Biochemist: The target is a YwqK family antitoxin from Streptomyces, with this sequence: MKTRIEEDDCDFGDDMLVYHNGEPLTGEVVTRDAEGRMISLVHYVGGITSGPQTHWYADGSKKTEGTVMRGEAVGEWRSWHANGQLSEYTLFSQHGEYMRRQRWDKDGNLTVDKSYTA

The starting binder is an antibody Fv: VH: QVQLVQSGAEVRKPGASVTVSCKTSGYTFEDHDLVWVRQAPGQGLEWMGVISLGMHIPYFAQKFKGRVTLTRDTSTSTVFMELSSLRSDDTAIYYCARVSYIAVGGFDYDVFDFWGQGTLVTVSS VL: DIVMTQSPLSLPVTPGEAASISCRSSQSLVNKFGDDDLDWYLQKPGQSPQLLIYLVSKRFTGVPHRFSGSGSGTEFTLKISRVEAEDVGVYYCMQNHKLPTFGQGTKVEIK

Computed backbone of the complex, before any changes:
């Protein structure tokens, strides 16, 4: 059983770690909007973001998803416009370095395409 | 009337940490990324990193990884930059700037169109 | 990282005369859409940087026409056709082709 912790119950320490009940947080942190709908789920290990992240629009559709390893984005990150069209794709190396970044408008036209590896 | 207002000047000793805030107004907070740029006395501009508010993740230039934390408070439209393990060569003016995309003939180009007033951080014994 | 090199680093000018600032990048700034990812910023004394020119030659909103930019690939130039007192400050080129980097700056001042 995974332990989910509400963001409002977390403390941000001066040492750049997130705490829950005085301990560096390990678990899933939920953020909700004013109507109680889950809009964010972020995994932490030892007070540092690590593992999957998912963010949603109020209607439950995905807004952003990706993975963090020890505080750094890794692998594929995707974001969507509210209408469901892919809005951003960013590829990070296993060491958290930008490799590629792409953006699309709400009609699905590619408007940004940057490669950091060539 | 886009505006970025930064916190006031700070003095710290080596080894301490400092947090600089950047409060935004005049636009929808999550629609624009924010970058951080610093300027040591008598020196040029140095890009430090970006917080992607749409993707909910910060990225730092390699020389700052491990010492810089960028966080946000959406309820106050504010981004925070914390620099830890301060050294005397961290003495600089720290700027936040808004990233905007300009449509250019079938693509979008990002620029830093609005800047905060700067925050002087002095690190001395 | 892409290294940006400006010259001259100091440029004293007489009001009403032209000024020219060079910027060289360590690699091509041409993007996949055929433009060069090179911008110019001005930092007036005691102020934050402000955007002047983006994509080599495009003036940002409110920038006077006496400012013009040119160049391609790895070599770029900012020109001020008739320097005015309000143009005093440090001019930076910046590449936005990869992770941003700035040139060293060119200090323009009235002699």
């Amino acid at each position: 059983m995974k332990t989910r912790i509400e963001e409002d119950d977390c403390d941000f320490g001066d040492d750049m770690l997130v705490y829950h009940n005085g301990e560096p947080l390990t678990g899933e942190v939920v953020t909700r909007d004013a109507e109680g709908r889950m809009i964010s789920l972020v995994h932490y290990v030892g007070g540092i973001t690590s593992g999957p992240q998912t963010h949603w629009y109020a209607d439950g559709s995905k807004k952003t998803e990706g993975t963090v390893m020890r505080g750094e984005a890794v692998g594929e990150w995707r974001s969507w416009h509210a209408n469901g069209q892919l809005s951003e794709y960013t590829l990070f190396s296993q060491h958290g370095e930008y490799m590629r970044r792409q953006r699309w408008d709400k009609d699905g036209n590619l408007t940004v395409d940057k490669s950091y590896t060539a | 009337q886009v505006q970025l207002v930064q916190s006031g000047a700070e003095v710290r000793k080596p080894g301490a940490s400092v947090t600089v805030s950047c409060k935004t107004s005049g636009y929808t907070f999550e629609d624009h990324d924010l970058v951080w740029v610093r300027q040591a006395p008598g020196q040029g501009l140095e890009w430090m990193g970006v917080i992607s508010l749409g993707m909910h993740i910060p990225y730092f230039a390699q020389k700052f990884k491990g010492r810089v934390t960028l966080t946000r408070d959406t309820s106050t439209s504010t981004v925070f930059m914390e620099l830890s393990s301060l050294r005397s060569d961290d003495t600089a003016i720290y700027y936040c700037a808004r990233v905007s995309y300009i449509a250019v003939g079938g693509f979008d180009y990002d620029v830093f169109d609005f800047w905060g007033q700067g925050t002087l951080v002095t690190v001395s014994s | 990282d892409i290294v940006m090199t400006q010259s001259p680093l100091s440029l004293p000018v007489t009001p009403g005369e032209a000024a020219s600032i060079s910027c060289r990048s360590s690699q091509s700034l041409v993007n996949k859409f055929g433009d060069d990812d090179l911008d110019w910023y001005l930092q007036k004394p005691g102020q934050s940087p402000q955007l002047l020119i983006y994509l080599v030659s495009k003036r940002f909103t409110g920038v006077p026409h006496r400012f013009s930019g040119s160049g391609s690939g790895t070599e770029f130039t900012l020109k001020i056709s008739r320097v005015e007192a309000e143009d005093v400050g440090v001019y930076y080129c910046m590449q936005n082709h990869k992770l941003p980097t700035f040139g060293q700056g060119t200090k323009v001042e009235i002699k």

How does it sit on the target?

Structural biologist: The structures and binding changes are all computed, not measured. Numbering is sequential along each chain; H: and L: mark the antibody's heavy and light chains, and target residues have no prefix.

The Fv lies across a surface made mostly of strands. In CDR-H2, H:M55 and H:I57 rest against W77, and H:Y59 against Y98. In CDR-H3, H:Y101 meets R101, R103 and V112, while H:D108 pairs backbones with T111. H:E30 forms a salt bridge with K63, and the light chain holds the stretch from D113 to Y116. This design is our reference until a trial improves on it.

Biochemist: What's the likely effect of H:Y59Q?

Structural biologist: Likely a large loss in binding. Glutamine still meets Y98, touches E97 and hydrogen-bonds to the G96 backbone, but L:L99 loses Y98, and heavy-chain packing on H55 and M16 disappears. The new bond seems a poor exchange for an aromatic ring.

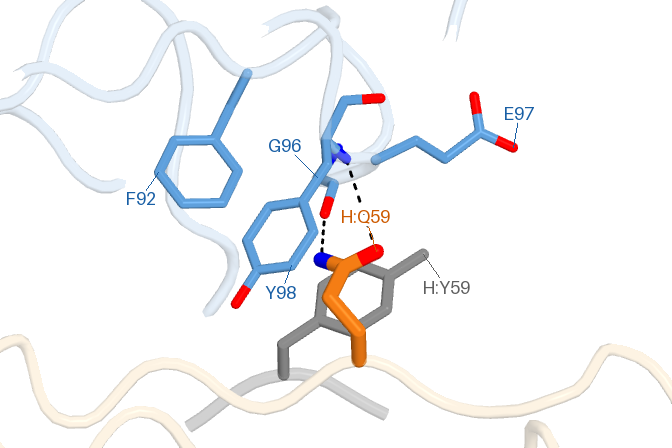
H:Y59Q near F92, G96, E97 and Y98, with the old side chain gray, the new one orange and target residues blue. In every panel, a dashed line is a polar contact in that particular model; the text goes by what most predictions agree on, which may be fewer bonds.

Biochemist: Explain what H:G54S/H:Y59T does to binding.

Structural biologist: It impairs predicted binding. Serine keeps glycine's backbone hydrogen bond to T64, and threonine still touches Y98. The missing ring is a plausible cause, but this trial cannot separate the replacements.

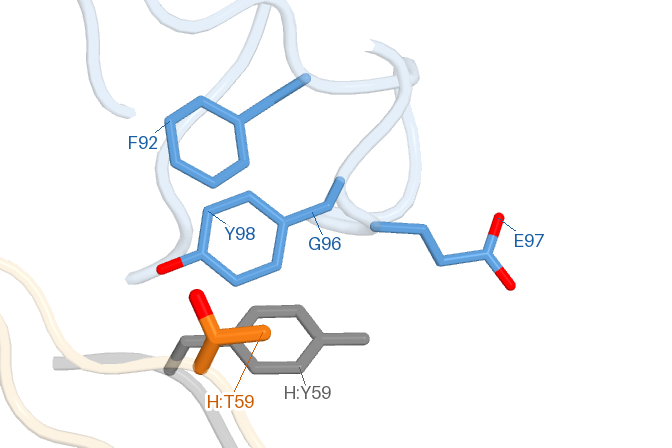
H:Y59T beside F92, G96, E97 and Y98.

Biochemist: True or false: H:A103P would cost some binding.

Structural biologist: False; binding is predicted to hold about level. Neither residue makes a lasting target contact from this CDR-H3 position, which may explain the tolerance. The reference keeps alanine.

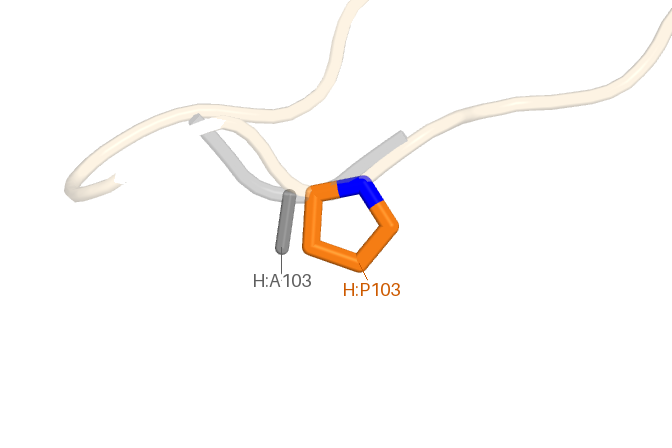
H:A103P, with no target residue close enough to draw.

Biochemist: If we make H:Y59K, do we lose affinity?

Structural biologist: Yes, modelled affinity falls. Lysine keeps the Y98 contact and reaches the G96 backbone, but the H:E30 salt bridge to K63 and the H:G54 bond to T64 are lost. Again, a flexible polar chain appears unable to stand in for the ring.

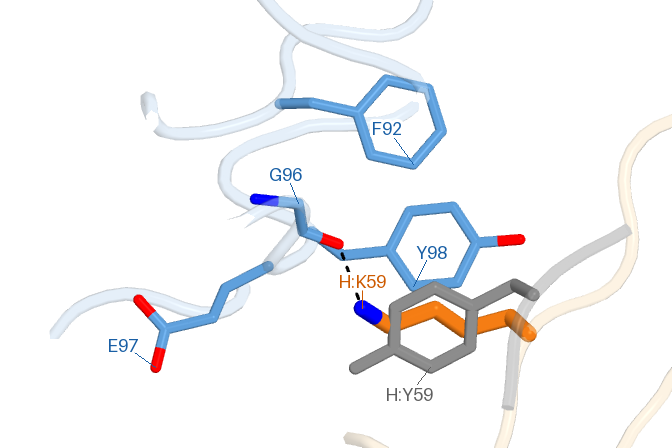
H:Y59K beside F92, G96, E97 and Y98.

Biochemist: What should we expect from H:G54K?

Structural biologist: Likely a gain in binding. Glycine offers only its backbone bond to T64. Lysine keeps that, lies along K63, and hydrogen-bonds to Y57 and the W80 backbone, while neighbouring H:M55 gains contact with T64. Its length probably carries the amino group from CDR-H2 to partners that glycine cannot reach. This becomes the reference.

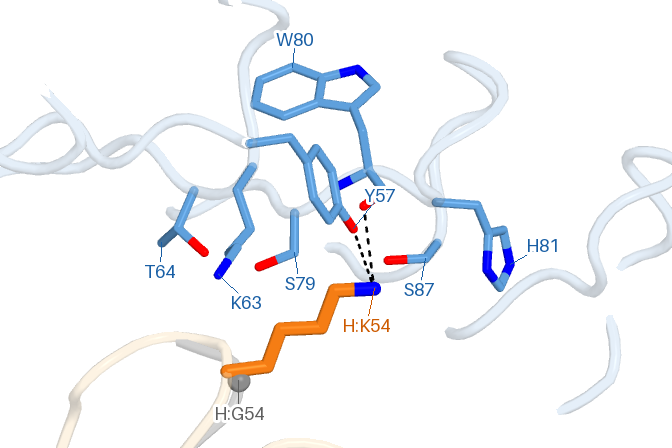
H:G54K among Y57, K63, T64, W80 and S87.

Biochemist: Explain how H:Y59S affects binding.

Structural biologist: It weakens binding in the model. Tyrosine covers E97 and Y98 in this reference; serine keeps Y98 and bonds to the G96 backbone, but gives up E97. H:K54 also loses its bonds to Y57 and W80, and H:Y101 its bond to R101, suggesting that the ring helps seat the wider interface.

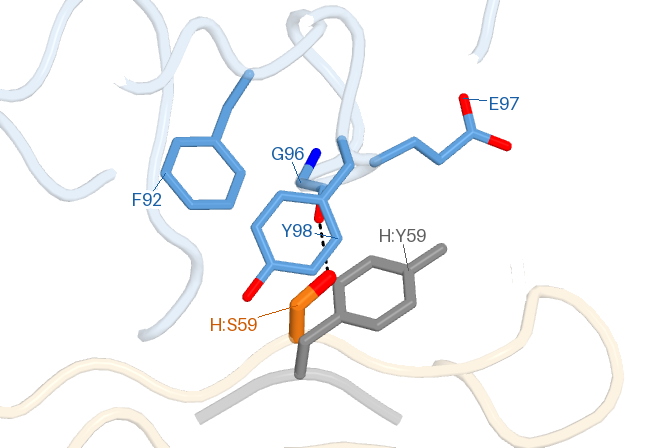
H:Y59S beside F92, G96, E97 and Y98.

Biochemist: True or false: H:Y101H/H:D110S would cost binding.

Structural biologist: True, and the predicted loss is large. In CDR-H3, histidine hydrogen-bonds to R103 but lacks tyrosine's bond to R101 and its packing against R103 and V112. Serine loses aspartate's faint contact with K114. Both the smaller ring and the removal of negative charge near this basic patch could contribute.

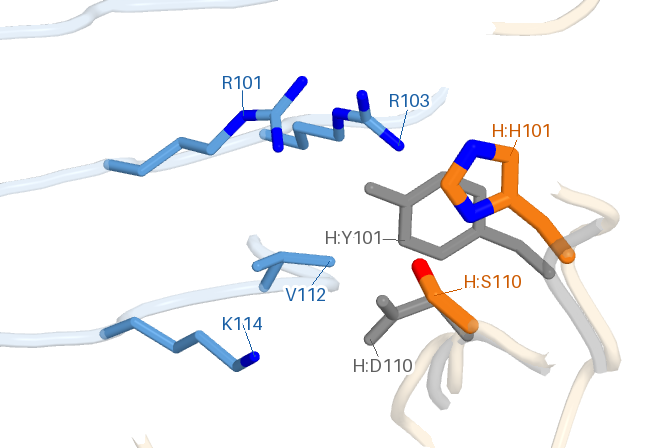
H:Y101H/H:D110S near R101, R103, V112 and K114.

Biochemist: If we make H:D110Y alone, does affinity drop?

Structural biologist: Yes, it is expected to fall. Aspartate only grazes K114, and tyrosine only grazes R101 and K114, so the contacts explain little. An acid may be useful here through longer-range attraction to those positive side chains.

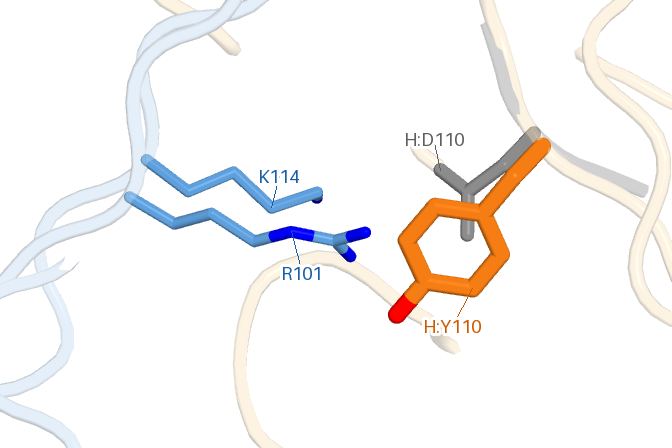
H:D110Y near R101 and K114.

Biochemist: What's the likely effect of H:I57V?

Structural biologist: Likely no real change. Valine is one carbon smaller, yet sits against the same A73, W77 and F92. That hydrophobic patch seems to accept either side chain from CDR-H2, and the reference keeps isoleucine.

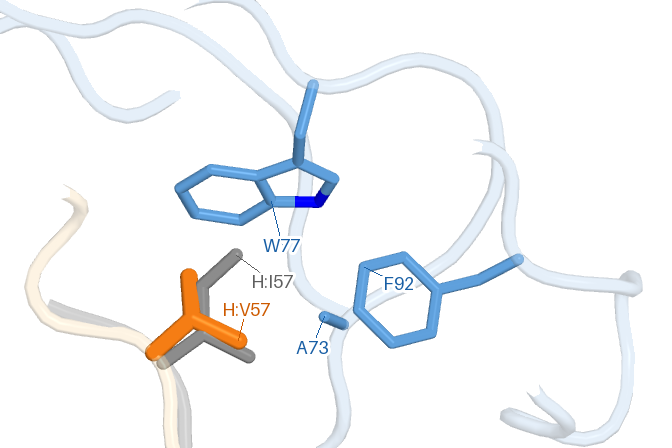
H:I57V against A73, W77 and F92.

Biochemist: Tell me what H:Y59E/H:D108P does to binding.

Structural biologist: It severely impairs predicted binding. The complex cannot be placed reliably, so there are no new contacts to interpret. On chemical grounds, glutamate removes the ring beside E97 and Y98, while proline lacks a backbone NH and could disrupt the pairing with T111. Either might be responsible.

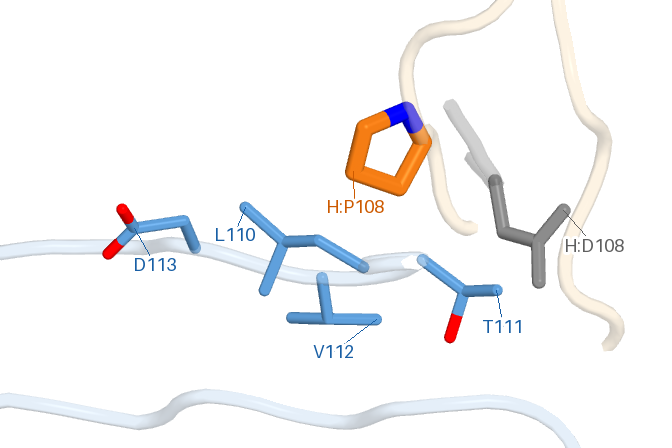
H:D108P near L110, T111, V112 and D113.

Biochemist: True or false: H:D108L/H:D110F would weaken binding.

Structural biologist: True; computed binding drops sharply. Leucine preserves the backbone pairing and packing with T111 but loses aspartate's additional hydrogen bond. Phenylalanine settles on V112, while H:Y101 loses V112 and switches its hydrogen bond from R101 to R103. Removing two acids near a basic surface may outweigh the new hydrophobic contact, though each one's share is unclear.

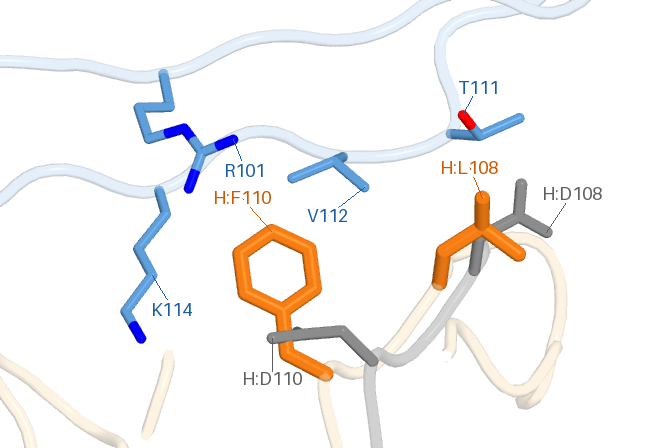
H:D108L/H:D110F near R101, T111, V112 and K114.

Biochemist: If we make H:I57N/H:Y101T, do we lose affinity?

Structural biologist: Yes, predicted affinity falls. Asparagine still meets A73, W77 and F92, but puts a polar amide on a hydrophobic patch. Threonine merely brushes R103, giving up tyrosine's packing and its bond to R101. H:K54 loses its bonds to Y57 and W80 too. Either replacement could account for the decline.

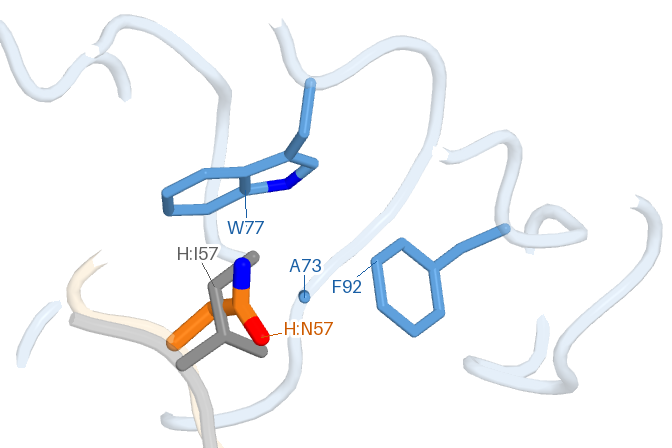
H:I57N against A73, W77 and F92.

Biochemist: What is H:I57M/H:F107R likely to do?

Structural biologist: Little, according to the prediction. Methionine covers the same three residues as isoleucine, consistent with a patch that accepts several nonpolar shapes. In CDR-H3, arginine only skims T111, as phenylalanine does. Neither replacement is carried forward.

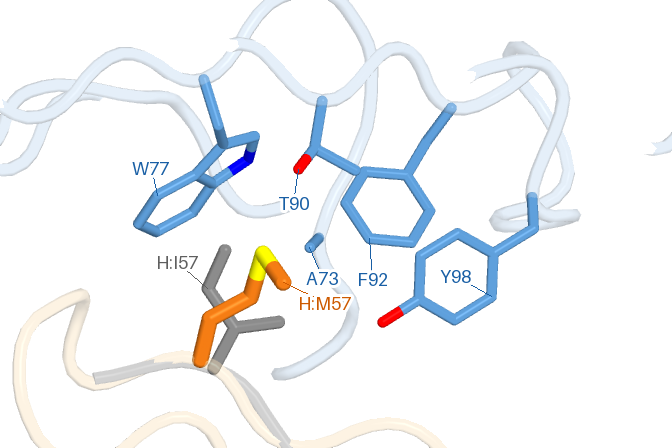
H:I57M among A73, W77, T90, F92 and Y98.

Biochemist: Explain what H:S52R/H:F107N does to binding.

Structural biologist: It enhances predicted binding. Serine in CDR-H2 has no stable target contact, whereas arginine forms a salt bridge with E88 and hydrogen bonds with T90 and Y98, despite approaching the positive R101. Asparagine stays at the margin of L110 and T111. The contacts suggest a role for arginine's reach, but neither replacement is isolated. Both enter the reference.

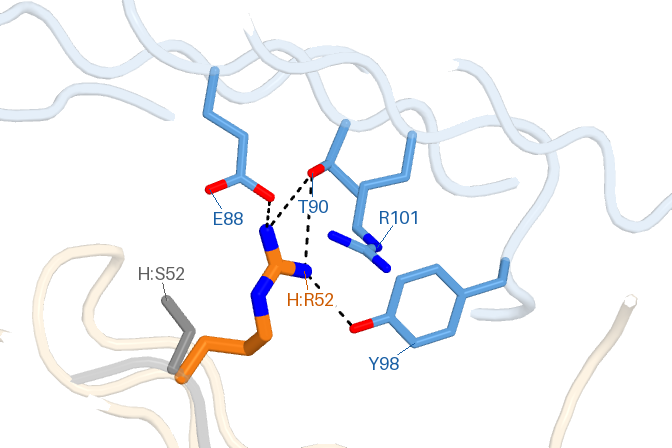
H:S52R among E88, T90, Y98 and R101.

Biochemist: True or false: H:Y59S/H:Y101D would cost some binding.

Structural biologist: True, the model has binding decline. Serine loses the Y98 contact, and aspartate trades tyrosine's packing and R101 bond for a salt bridge with R103. H:D110 also gains a bridge to R103, but H:R52 and H:K54 lose contacts. Added charge pairing apparently cannot make up for removing both rings.

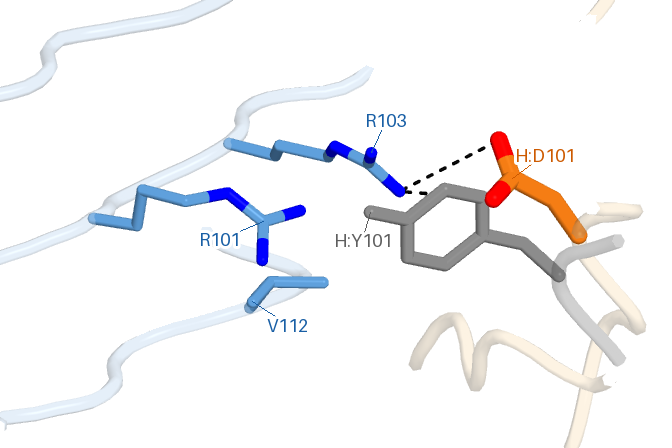
H:Y101D near R101, R103 and V112.

Biochemist: If we make H:D110E, do we lose affinity?

Structural biologist: No, predicted affinity stays about the same. In this reference aspartate forms a salt bridge with R101, and glutamate preserves it. L:K98 adds a backbone hydrogen bond to K114 without a clear benefit. Charge seems to matter more than length here, and the reference keeps aspartate.

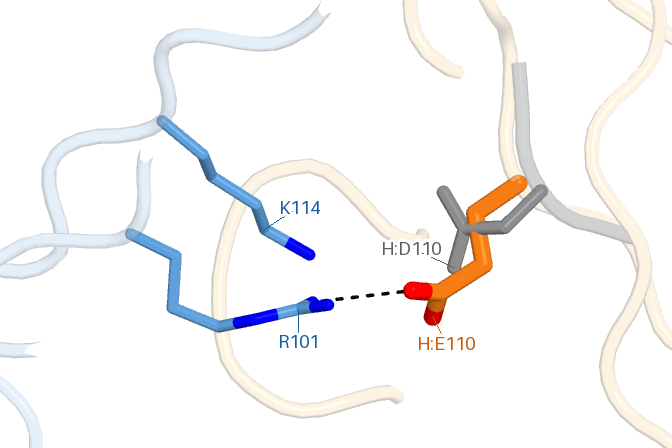
H:D110E near R101 and K114.

Biochemist: What's the likely effect of H:P58T/H:D110E?

Structural biologist: Likely a gain in binding, so both enter the reference. Glutamate again keeps the R101 bridge, and neither proline nor threonine in CDR-H2 makes a steady target contact. Adjacent H:Y59 gains packing against F92, and the L:K98 bond to K114 reappears. However, H:R52 lets go of E88 and T90, and H:K65 loses its bridge to E72.

Since H:D110E alone is neutral, the gain points to H:P58T, by itself or together with glutamate. Removing proline may let the loop settle differently, but these mixed contact changes do not establish why.

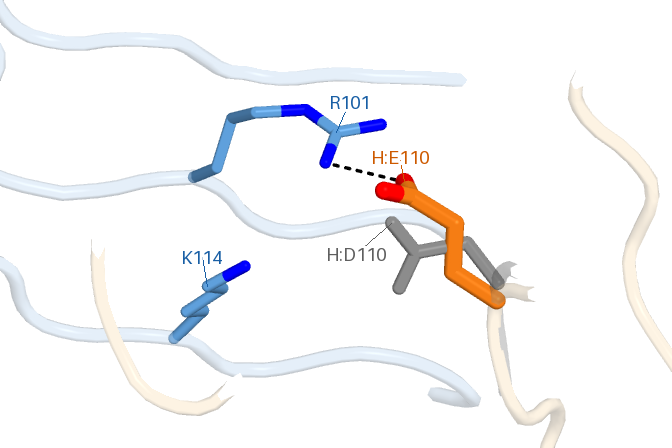
H:D110E near R101 and K114, in the variant that also carries H:P58T.

Biochemist: Which design is best overall?

Structural biologist: The one carrying H:S52R/H:G54K/H:P58T/H:F107N/H:D110E. It is predicted to bind far better than the start, and its interface is modelled with confidence. Its sequence is: VH: QVQLVQSGAEVRKPGASVTVSCKTSGYTFEDHDLVWVRQAPGQGLEWMGVIRLKMHITYFAQKFKGRVTLTRDTSTSTVFMELSSLRSDDTAIYYCARVSYIAVGGNDYEVFDFWGQGTLVTVSS VL: DIVMTQSPLSLPVTPGEAASISCRSSQSLVNKFGDDDLDWYLQKPGQSPQLLIYLVSKRFTGVPHRFSGSGSGTEFTLKISRVEAEDVGVYYCMQNHKLPTFGQGTKVEIK

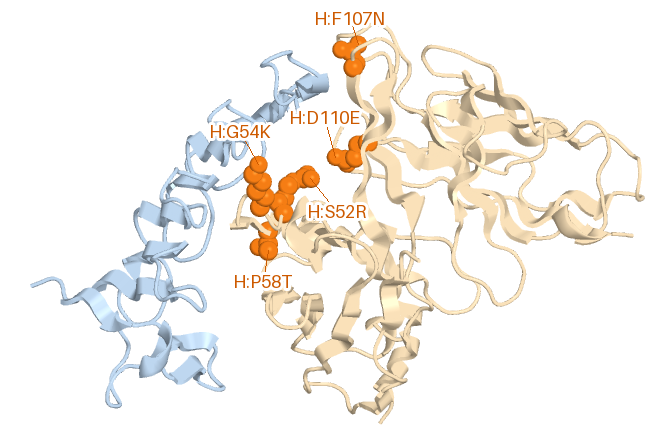
The whole final complex, with the target pale blue, the binder pale orange and side chains that differ from the start as orange spheres.

Biochemist: So what does this target want from a binder?

Structural biologist: The predictions favor long hydrogen-bond donors in CDR-H2: H:K54 reaching Y57, S87 and the W80 backbone, and H:R52, introduced alongside H:N107, reaching Y98. They favor threonine over proline at H:58, at least with H:E110. Nonpolar side chains cover the W77 patch, with methionine at H:55 and isoleucine, valine or methionine at H:57.

Tyrosine is preferred at H:59, against F92, E97 and Y98, and apparently at H:101, against R101, R103 and V112, although that position changes only in pairs. Either acid suits H:110 beside R101. The favored design also retains H:D108's bonds to T111 and the light chain's hold on D113 through Y116.

The changes to avoid, on these predictions, are trading either tyrosine for a smaller or more flexible polar residue and stripping the acids from H:108 and H:110. Asparagine at H:57 and proline at H:108 are also suspect, though neither appears alone. A new hydrogen bond or salt bridge is no assurance of better predicted binding when existing packing is given up for it.